Student: The site on this ATP phosphoribosyltransferase from Spirochaetota mixes oily and aromatic side chains with charges of both signs. How does a binder cover the greasy parts without stranding a charge?

The target sequence is: MMITIALPKGRLGEEAEDILIKSGILKKKIPQDSRKLIFEIGTDMKILLVRAQDVPTYVEMGTADIGIAGKDVLIEHSSDVFELADMKIGYCKMTVAAKKGVNREELFAKDFLKVGTKYPSIAKKFFSNISTQSEIIKLYGSVELGAVTGMSECIVDIVSTGGTLKENGLDVVEELFESTARLICNRSSYYRELDKIEEIKAAVIKTVTGA

The starting 72-residue minibinder is: GARAREVRELEEKMERMMRAAQELAQEQRRLNRDNPFLGRDSERRARRRSRYDLDFPRSYFATELEKLLAAQ

Co-folded model of the target and the binder:
């Protein structure tokens, strides 16, 4: 039976691939050539290379049986998938950040706060929860530039070490939650391939916990 | 016979599905219990998904059993 796995492009996908190989789930590294998006490994596995933000969609729709996605992406999209395991990679924090010296209480008291973000659902929910009226400005990249240029008073974005924020004169004003990558599964695939998917889950857990 | 073994295997699969669905739902609630982005609306969505997970194994079993019996 063919199992299709959605891997995110980039470093997270490479780290996830290493875990899948160590777990015995993936027999060979996928070629480093960047032009192919689909890789068949043996007779029983297919890999789809997709953008990280799209992984939950591919899994929810059943195009992939399994995927690897950050908790930040899962929360943002609210996709209808099973979370099988924490892969213990891709650690980051979802934060509100602003120019250095901006006072948190003054920022959140503004009548109409402009917020630059790749994560509009998370941003809307946070500011609604603290009763701050906000205008969410969706950005597809270089989110820090929104605050640096003054297009927005703050941003909502992930932070790993904080170096990029600091180099651009920004500070974290609020930490919202922590994120790691999760092994996720299509609901129907889980039941149809229960034994195989539970085997994959167990192997990943053993690899990432050292058990 | 072979037909009886197939029915038993299908019943065992349904039981495993139901246990797996309950365990996954419980684990997700534990992991999300204190997350501010998983408030009342998120909890209602999680409960709907849990109800689906319990209903799906029964619906799956009934469908596969009908296919098995029709293949005579």
């Amino acid at each position: 039976m063919m199992i299709t796995i959605a891997l995110p492009k980039g470093r997270l996908g490479e780290e996830a691939e290493d875990i899948l190989i160590k777990s015995g789930i993936l027999k060979k590294k996928i070629p480093q050539d960047s032009r192919k998006l689909i890789f068949e490994i043996g007779t029983d596995m297919k890999i789809l290379l997709v953008r990280a933000q799209d992984v939950p969609t591919y899994v929810e729709m059943g195009t992939a049986d399994i995927g690897i996605a950050g908790k930040d992406v899962l929360i943002e999209h609210s996709s209808d998938v099973f979370e099988l395991a924490d892969m213990k990679i891709g650690y980051c924090k979802m934060t509100v950040a602003a120019k250095k010296g901006v006072n948190r209480e003054e920022l959140f008291a503004k009548d109409f706060l402009k917020v630059g973000t790749k994560y509009p659902s998370i941003a809307k929910k946070f500011f609604s929860n603290i009763s701050t009226q906000s205008e969410i400005i969706k950005l597809y990249g270089s989110v820090e530039l929104g605050a640096v240029t003054g297009m927005s008073e703050c941003i909502v974005d992930i932070v790993s070490t904080g170096g990029t924020l600091k180099e651009n004169g920004l500070d974290v004003v609020e930490e919202l939650f922590e994120s790691t990558a999760r092994l996720i599964c299509n609901r129907s695939s889980y039941y149809r391939e229960l034994d195989k998917i539970e085997e994959i889950k167990a192997a990943v857990i053993k690899t990432v916990t050292g058990a | 016979g072979a037909r009886a073994r197939e029915v038993r295997e299908l019943e065992e699969k349904m039981e495993r599905m139901m246990r797996a669905a309950q365990e996954l739902a419980q684990e997700q609630r534990r992991l999300n219990r204190d997350n501010p982005f998983l408030g009342r609306d998120s909890e209602r969505r999680a409960r709907r998904r849990s109800r689906y997970d319990l209903d799906f194994p029964r619906s799956y079993f009934a469908t596969e059993l009908e296919k098995l019996l029709a293949a005579q």

Tutor: Its mutations can tell us, with each design built on the current lead and compared with it. Every structure and binding effect here comes from prediction rather than measurement.

Student: Do the binder mutations R16Y, L24F and R45A do anything to binding?

Tutor: Yes, they are predicted to weaken it. Positions 16 and 24 lie in the binder's first helix and 45 in its second. Neither this design nor the start docks convincingly, so there are no contacts to explain the drop.

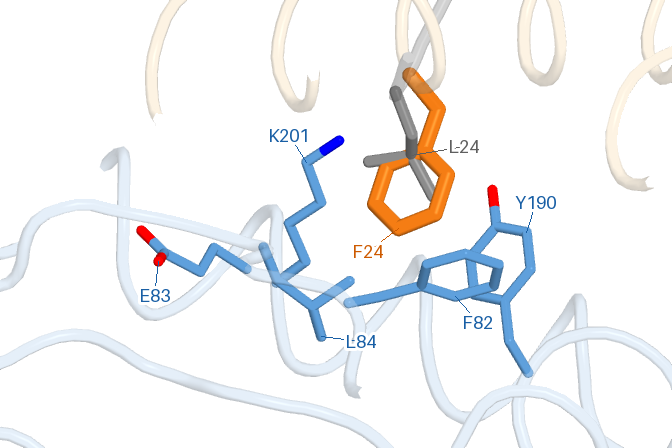
L24F is shown near target Phe82, Leu84 and Tyr190, with the old side chain gray, the new one orange and target residues blue. Dashes in these pictures mark polar contacts in a single prediction; the text follows the consensus of the predictions, so the two can differ.

Student: Do R16N and S42L, one in each helix, reduce the binder's hold?

Tutor: No, the predicted hold is about the same. The binder still has no reliable placement, and the start remains the current lead.

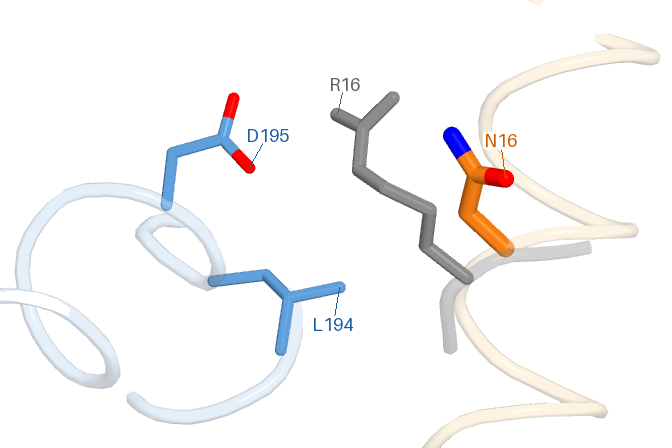
R16N is shown with target Leu194 and Asp195.

Student: What is the expected affinity change for A21F with E23R?

Tutor: An increase, and a defined pose appears. On the first helix, Phe21 nestles against target Phe82, Tyr190 and Tyr191, while Arg23 forms a salt bridge with target Glu198. A ring offers that aromatic patch more surface than alanine, and arginine complements an acid that glutamate would repel. Either mutation could be responsible, and both carry forward.

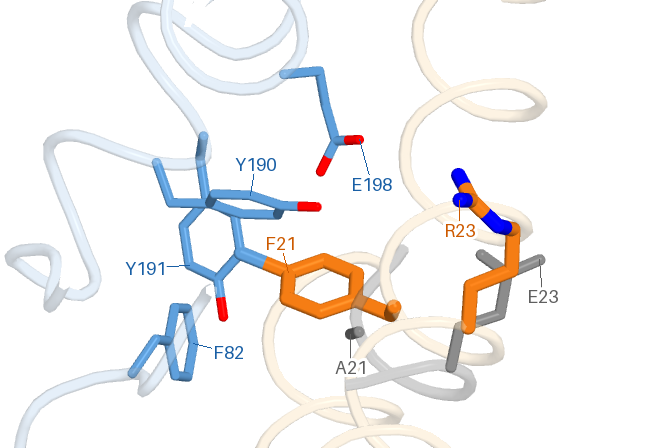
A21F and E23R are shown with target Phe82, Tyr190, Tyr191 and Glu198.

Student: Are D34N and N35S, in the binder's loop, bad news for binding?

Tutor: Neither good nor bad, by prediction. Asp34 only grazes target Glu178, and Asn34 has no lasting partner. Asn35 rests on target Ile75, whereas Ser35 just brushes Phe177. Binder Gln28 also loses its hydrogen bond to the backbone of target Glu83. These contacts seem dispensable here, and the current lead stays.

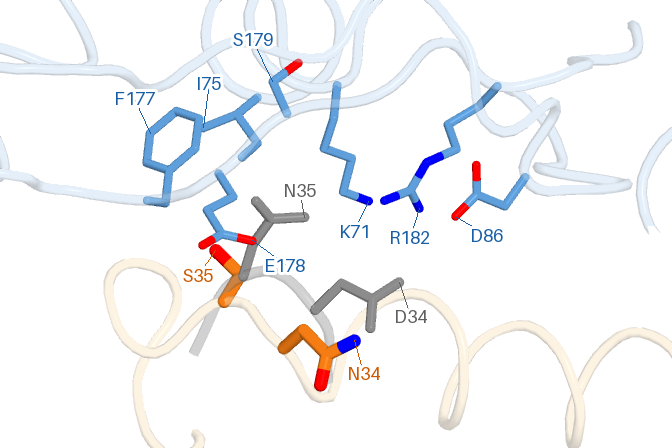
N35S and D34N are shown with target Ile75, Phe177 and Glu178.

Student: Should N32F be avoided?

Tutor: Yes, predicted binding drops. Asn32, late in the first helix, hydrogen-bonds to target Lys71, and with Phe32 the pose becomes uncertain. A phenyl ring cannot accept that bond, and its bulk may also fit poorly.

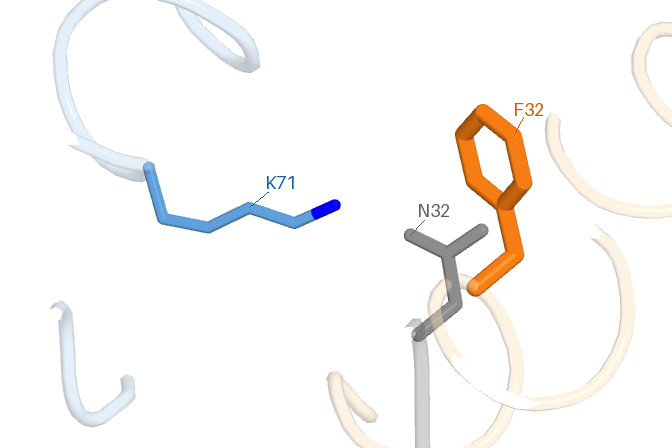
N32F is shown with target Lys71.

Student: Do F21R, F37Q and F56H affect binding?

Tutor: Yes, the model has them weakening it, and no dependable pose survives. In the current lead, Phe21 covers the aromatic patch, Phe37 in the loop lies against target Phe126, Leu176 and Phe177, and Phe56 in the second helix meets target Tyr191. Polar replacements probably sacrifice hydrophobic packing, though we cannot say which loss matters most.

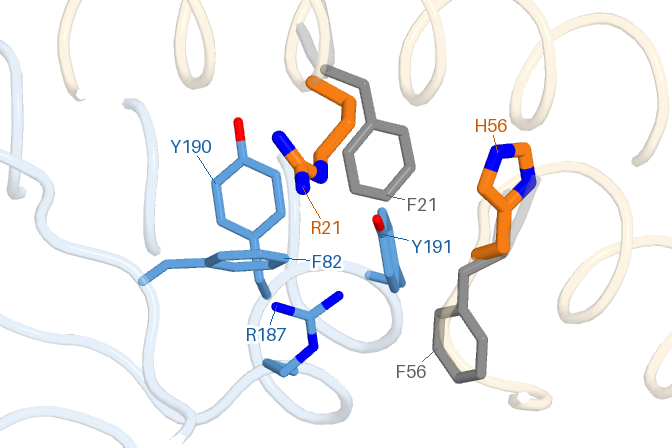
F21R and F56H are shown with target Phe82, Tyr190 and Tyr191.

Student: Do Q28R and L31N loosen the binder's grip?

Tutor: Yes, the computed grip is reduced. Gln28 leans on target Glu83 and hydrogen-bonds to its backbone. Leu31, a helical turn along, contacts target Glu83 and Asp86, and its backbone bonds to Arg182. The variant has no trustworthy pose, so either mutation might be upsetting the fit along this target strand.

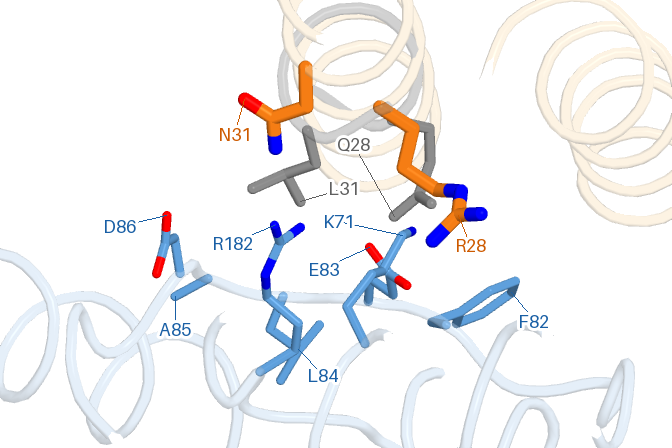
L31N and Q28R, laid onto the earlier design's pose, are shown with target Glu83, Asp86 and Arg182.

Student: What affinity change is expected from L31F?

Tutor: An increase, so it carries forward. Phe31 lies across target Glu83, Leu84 and Ala85, and its backbone hydrogen bond goes to Lys71 instead of Arg182. The flat ring plausibly covers the strand better than leucine. Binder Asn32 lets go of Lys71, but binder Ala20, Gln28 and Arg49 gain contacts with target Leu194, Phe82 and Asp80, respectively.

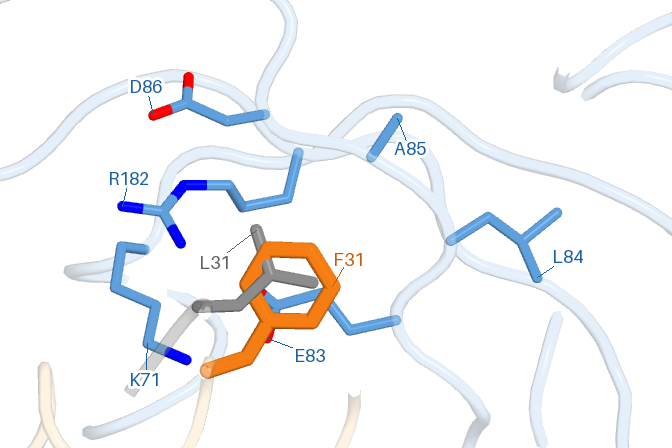
L31F is shown with target Lys71, Glu83, Leu84 and Ala85.

Student: Is A20S with F31M bad news?

Tutor: Yes, it's bad news for predicted binding. The pose shifts, and Ser20 sits on target Tyr190 where Ala20 touched Leu194. Flexible Met31 only skims target Glu83, Asp86 and Arg182. Despite new contacts elsewhere, binder Gln28 loses its hold on the strand and Asp34 its salt bridge to target Arg182. Losing the ring may contribute, but the serine is not tested separately.

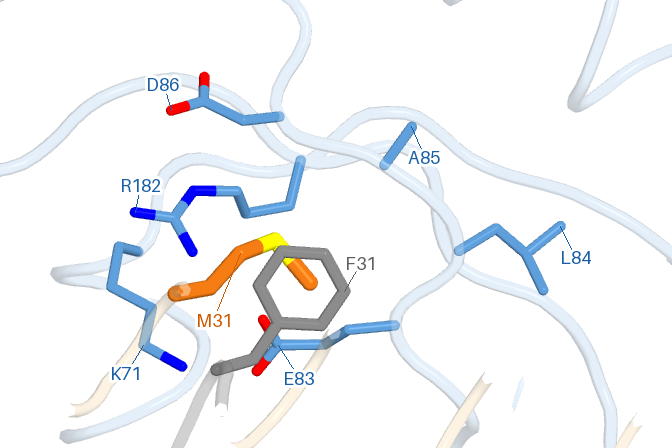
F31M is shown with target Glu83, Leu84, Ala85, Asp86 and Arg182.

Student: Should F56E with F61Y be avoided?

Tutor: No, the pair boosts modelled binding, and both are kept. Neither second-helix phenylalanine has a steady target contact in the current lead. Glu56 forms a salt bridge with target Arg187 and both hydrogen-bonds to and presses against Tyr191, while Tyr61 stays unengaged. Binder Lys13 also bonds to the backbone of target Arg192. Swapping an idle ring for a complementary charge is an attractive explanation, though an unproven one.

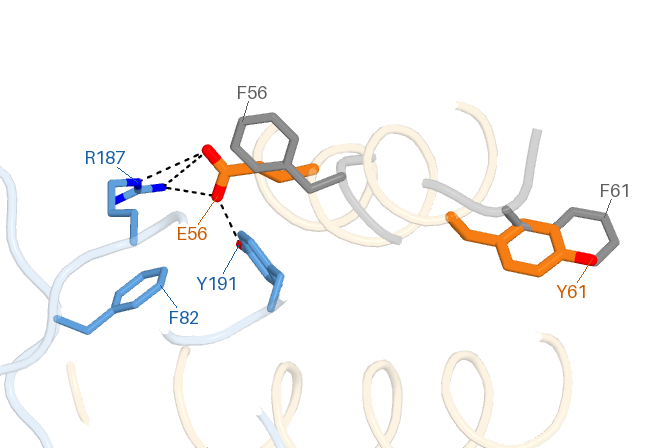
F56E and F61Y are shown with target Phe82, Arg187 and Tyr191.

Student: Does F31D do anything to binding?

Tutor: Not really, it's neutral in the prediction. Asp31 trades the ring's packing for salt bridges with target Lys71 and Arg182, although it sits close to the like-charged Glu83. Binder Gln28 and Asp34 lose contacts while Leu24, Asn35 and Leu38 gain some. Charge pairing apparently can stand in for packing here, but Phe31 stays.

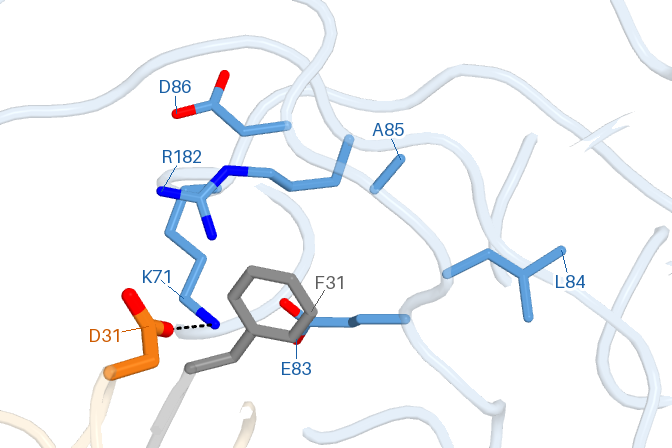
F31D is shown with target Lys71, Glu83 and Arg182.

Student: Do D34G and P57A reduce the hold?

Tutor: No, the predicted hold becomes much firmer, and both carry forward. Gly34 gives up the salt bridge to target Arg182 and only grazes Ile75 and Phe177. Ala57 rests on target Tyr191, as Pro57 did. Binder Ala20 and Phe21 gain packing on target Tyr190, and Arg49 on Arg187, while a few other contacts go. The mutated residues' own contacts don't explain so large a gain. Perhaps glycine frees the loop, or removing proline steadies the second helix.

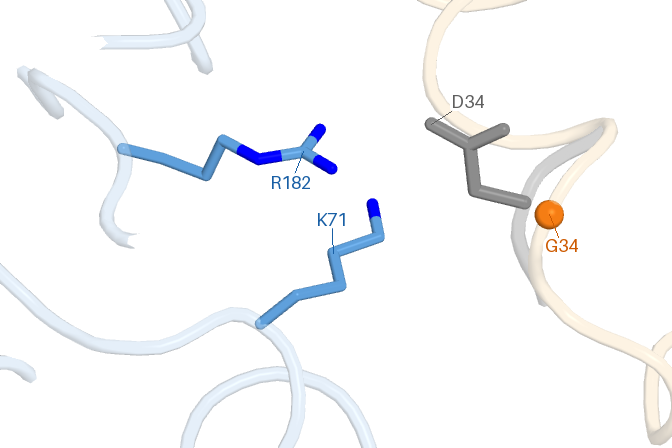
D34G is shown with target Lys71 and Arg182.

Student: What is the expected affinity change with G39T, S50L and A62Q?

Tutor: An increase, and all three join the current lead. Ser50 in the second helix has no stable partner, but Leu50 reaches target Phe82, a natural match for an oily side chain, as binder Phe21 leaves that ring. Binder Asn32 regains target Lys71, and Asp53 settles against Arg187. Positions 39 and 62 stay clear of the target, though they could help indirectly.

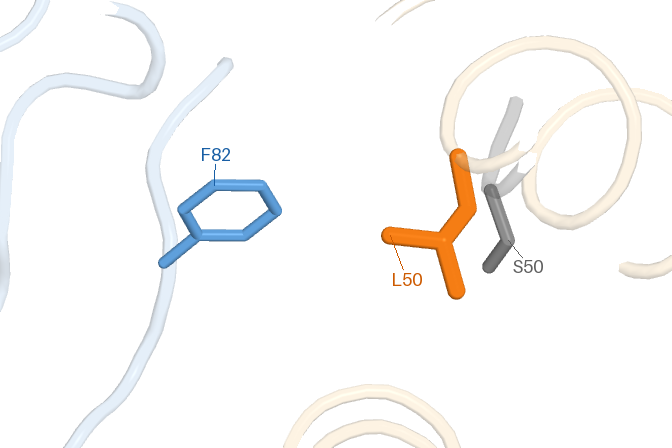
S50L is shown with target Phe82.

Student: Are R16G, A20E and Q28H bad news?

Tutor: Yes, very bad news for computed binding. Gly16 loses arginine's salt bridge to target Asp195 and hardly touches Leu194. Glu20 keeps alanine's contact with target Tyr190 but brings a negative charge up against Glu198. His28 loses glutamine's packing on target Phe82 and its bond to the Glu83 backbone. Each could hurt, and glycine may also loosen the first helix.

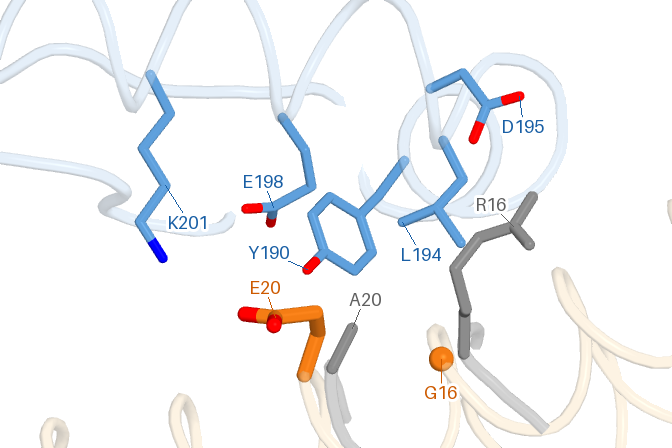
A20E and R16G are shown with target Tyr190, Leu194, Asp195 and Glu198.

Student: Should M14S, M18V and S42V be avoided?

Tutor: Not necessarily; the prediction is neutral, and the current lead stays. None of these helical positions holds a target contact before or after, which probably explains the tolerance.

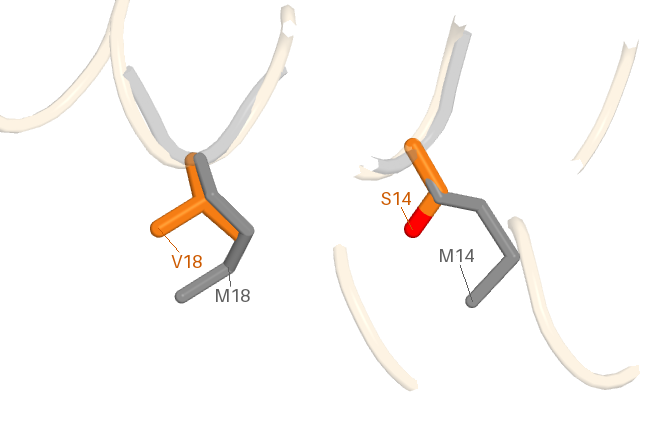
M14S and M18V are shown, with no target residue close enough to be drawn.

Student: Do K13H, D53N and Y61L change binding?

Tutor: Yes, they are expected to weaken it. His13 packs against target Leu194, which Lys13 merely brushed. Asn53 still touches target Phe82 and Arg187 but lacks aspartate's salt bridge to the arginine. Tyr61 by now lies on target Tyr191 and hydrogen-bonds to its backbone, and Leu61 does neither. Those losses on the second helix probably outweigh the added packing.

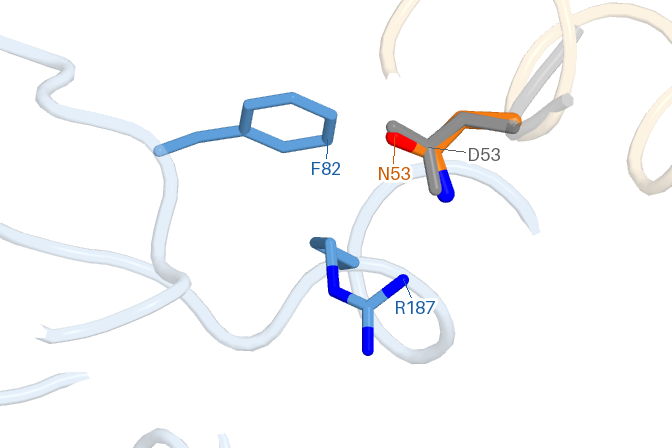
D53N is shown with target Phe82 and Arg187.

Student: Do F21L and F31L reduce the hold?

Tutor: Yes, the modelled hold is greatly reduced. Leu21 keeps target Tyr190 but exchanges Tyr191 for Phe82. Leu31 loses the strand packing and the backbone bond to target Lys71, scarcely reaching Asp86 and Arg182. Binder Gln28 and Asn32 lose their hydrogen bonds too, despite gains earlier in the helix. This fits phenylalanine's earlier advantage over leucine at 31, while the share owed to 21 is unknown.

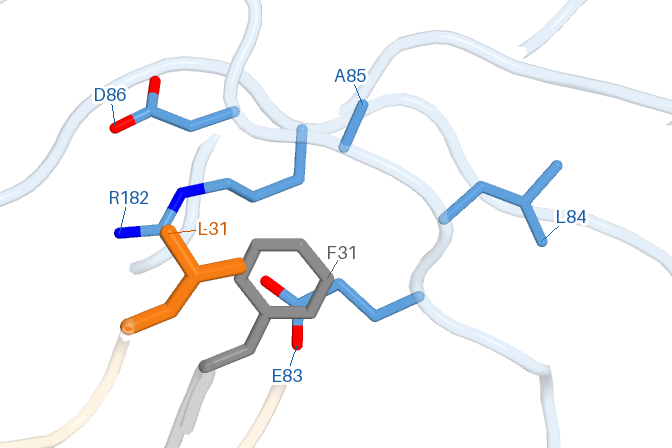
F31L is shown with target Glu83, Leu84, Ala85, Asp86 and Arg182.

Student: What affinity change is expected for A20G?

Tutor: None to speak of, so Ala20 stays. Gly20 replaces alanine's packing on target Tyr190 with a backbone hydrogen bond to it. Nearby, binder Lys13 takes over from Met17 on target Leu194. The methyl group seems inessential.

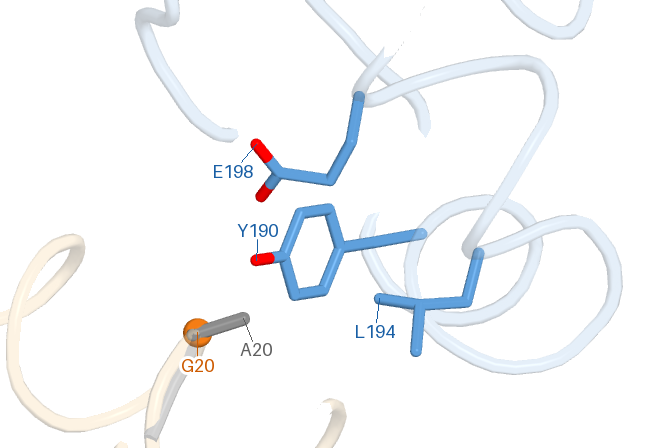
A20G is shown with target Tyr190, Leu194 and Glu198.

Student: Which design comes out best overall?

Tutor: The one combining A21F, E23R, L31F, D34G, G39T, S50L, F56E, P57A, F61Y and A62Q. It is predicted to bind far better than the start, with a confidently modelled interface.

Its sequence is: GARAREVRELEEKMERMMRAFQRLAQEQRRFNRGNPFLTRDSERRARRRLRYDLDEARSYYQTELEKLLAAQ

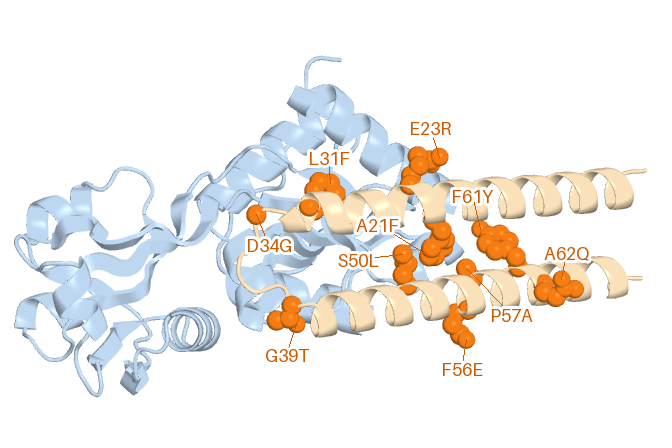
The whole final complex is shown with the target pale blue, the binder pale orange and side chains that differ from the start as orange spheres.

Student: So what does this target want from a binder?

Tutor: The predictions favor hydrophobic cover for its aromatic residues. Binder Phe21, Leu24 and Leu50 share target Phe82, Tyr190 and Tyr191, with Ala57, Tyr60 and Tyr61 also against Tyr191. Phe37 covers a second patch around target Ile75, Phe126 and Phe177. Along the target's Glu83 strand, binder position 31 does best with phenylalanine, although aspartate matched it when tried, flanked by the hydrogen-bonding Gln28 and Asn32.

Around that core, they favor opposite charges: binder Arg16, Arg23, Glu27, Arg49 and Asp53 pair with target Asp195, Glu198, Lys201, Asp80 and Arg187, respectively. A small residue suits binder position 20, and Gly34 with Ala57 brings a large predicted gain.

They disfavor phenylalanine at 32 and leucine at 31. With less certainty, since these mutations came in groups, they also argue against an acid at 20, stripping the charges from 16 and 53, replacing Gln28, and giving up the rings at 21, 37 and 61.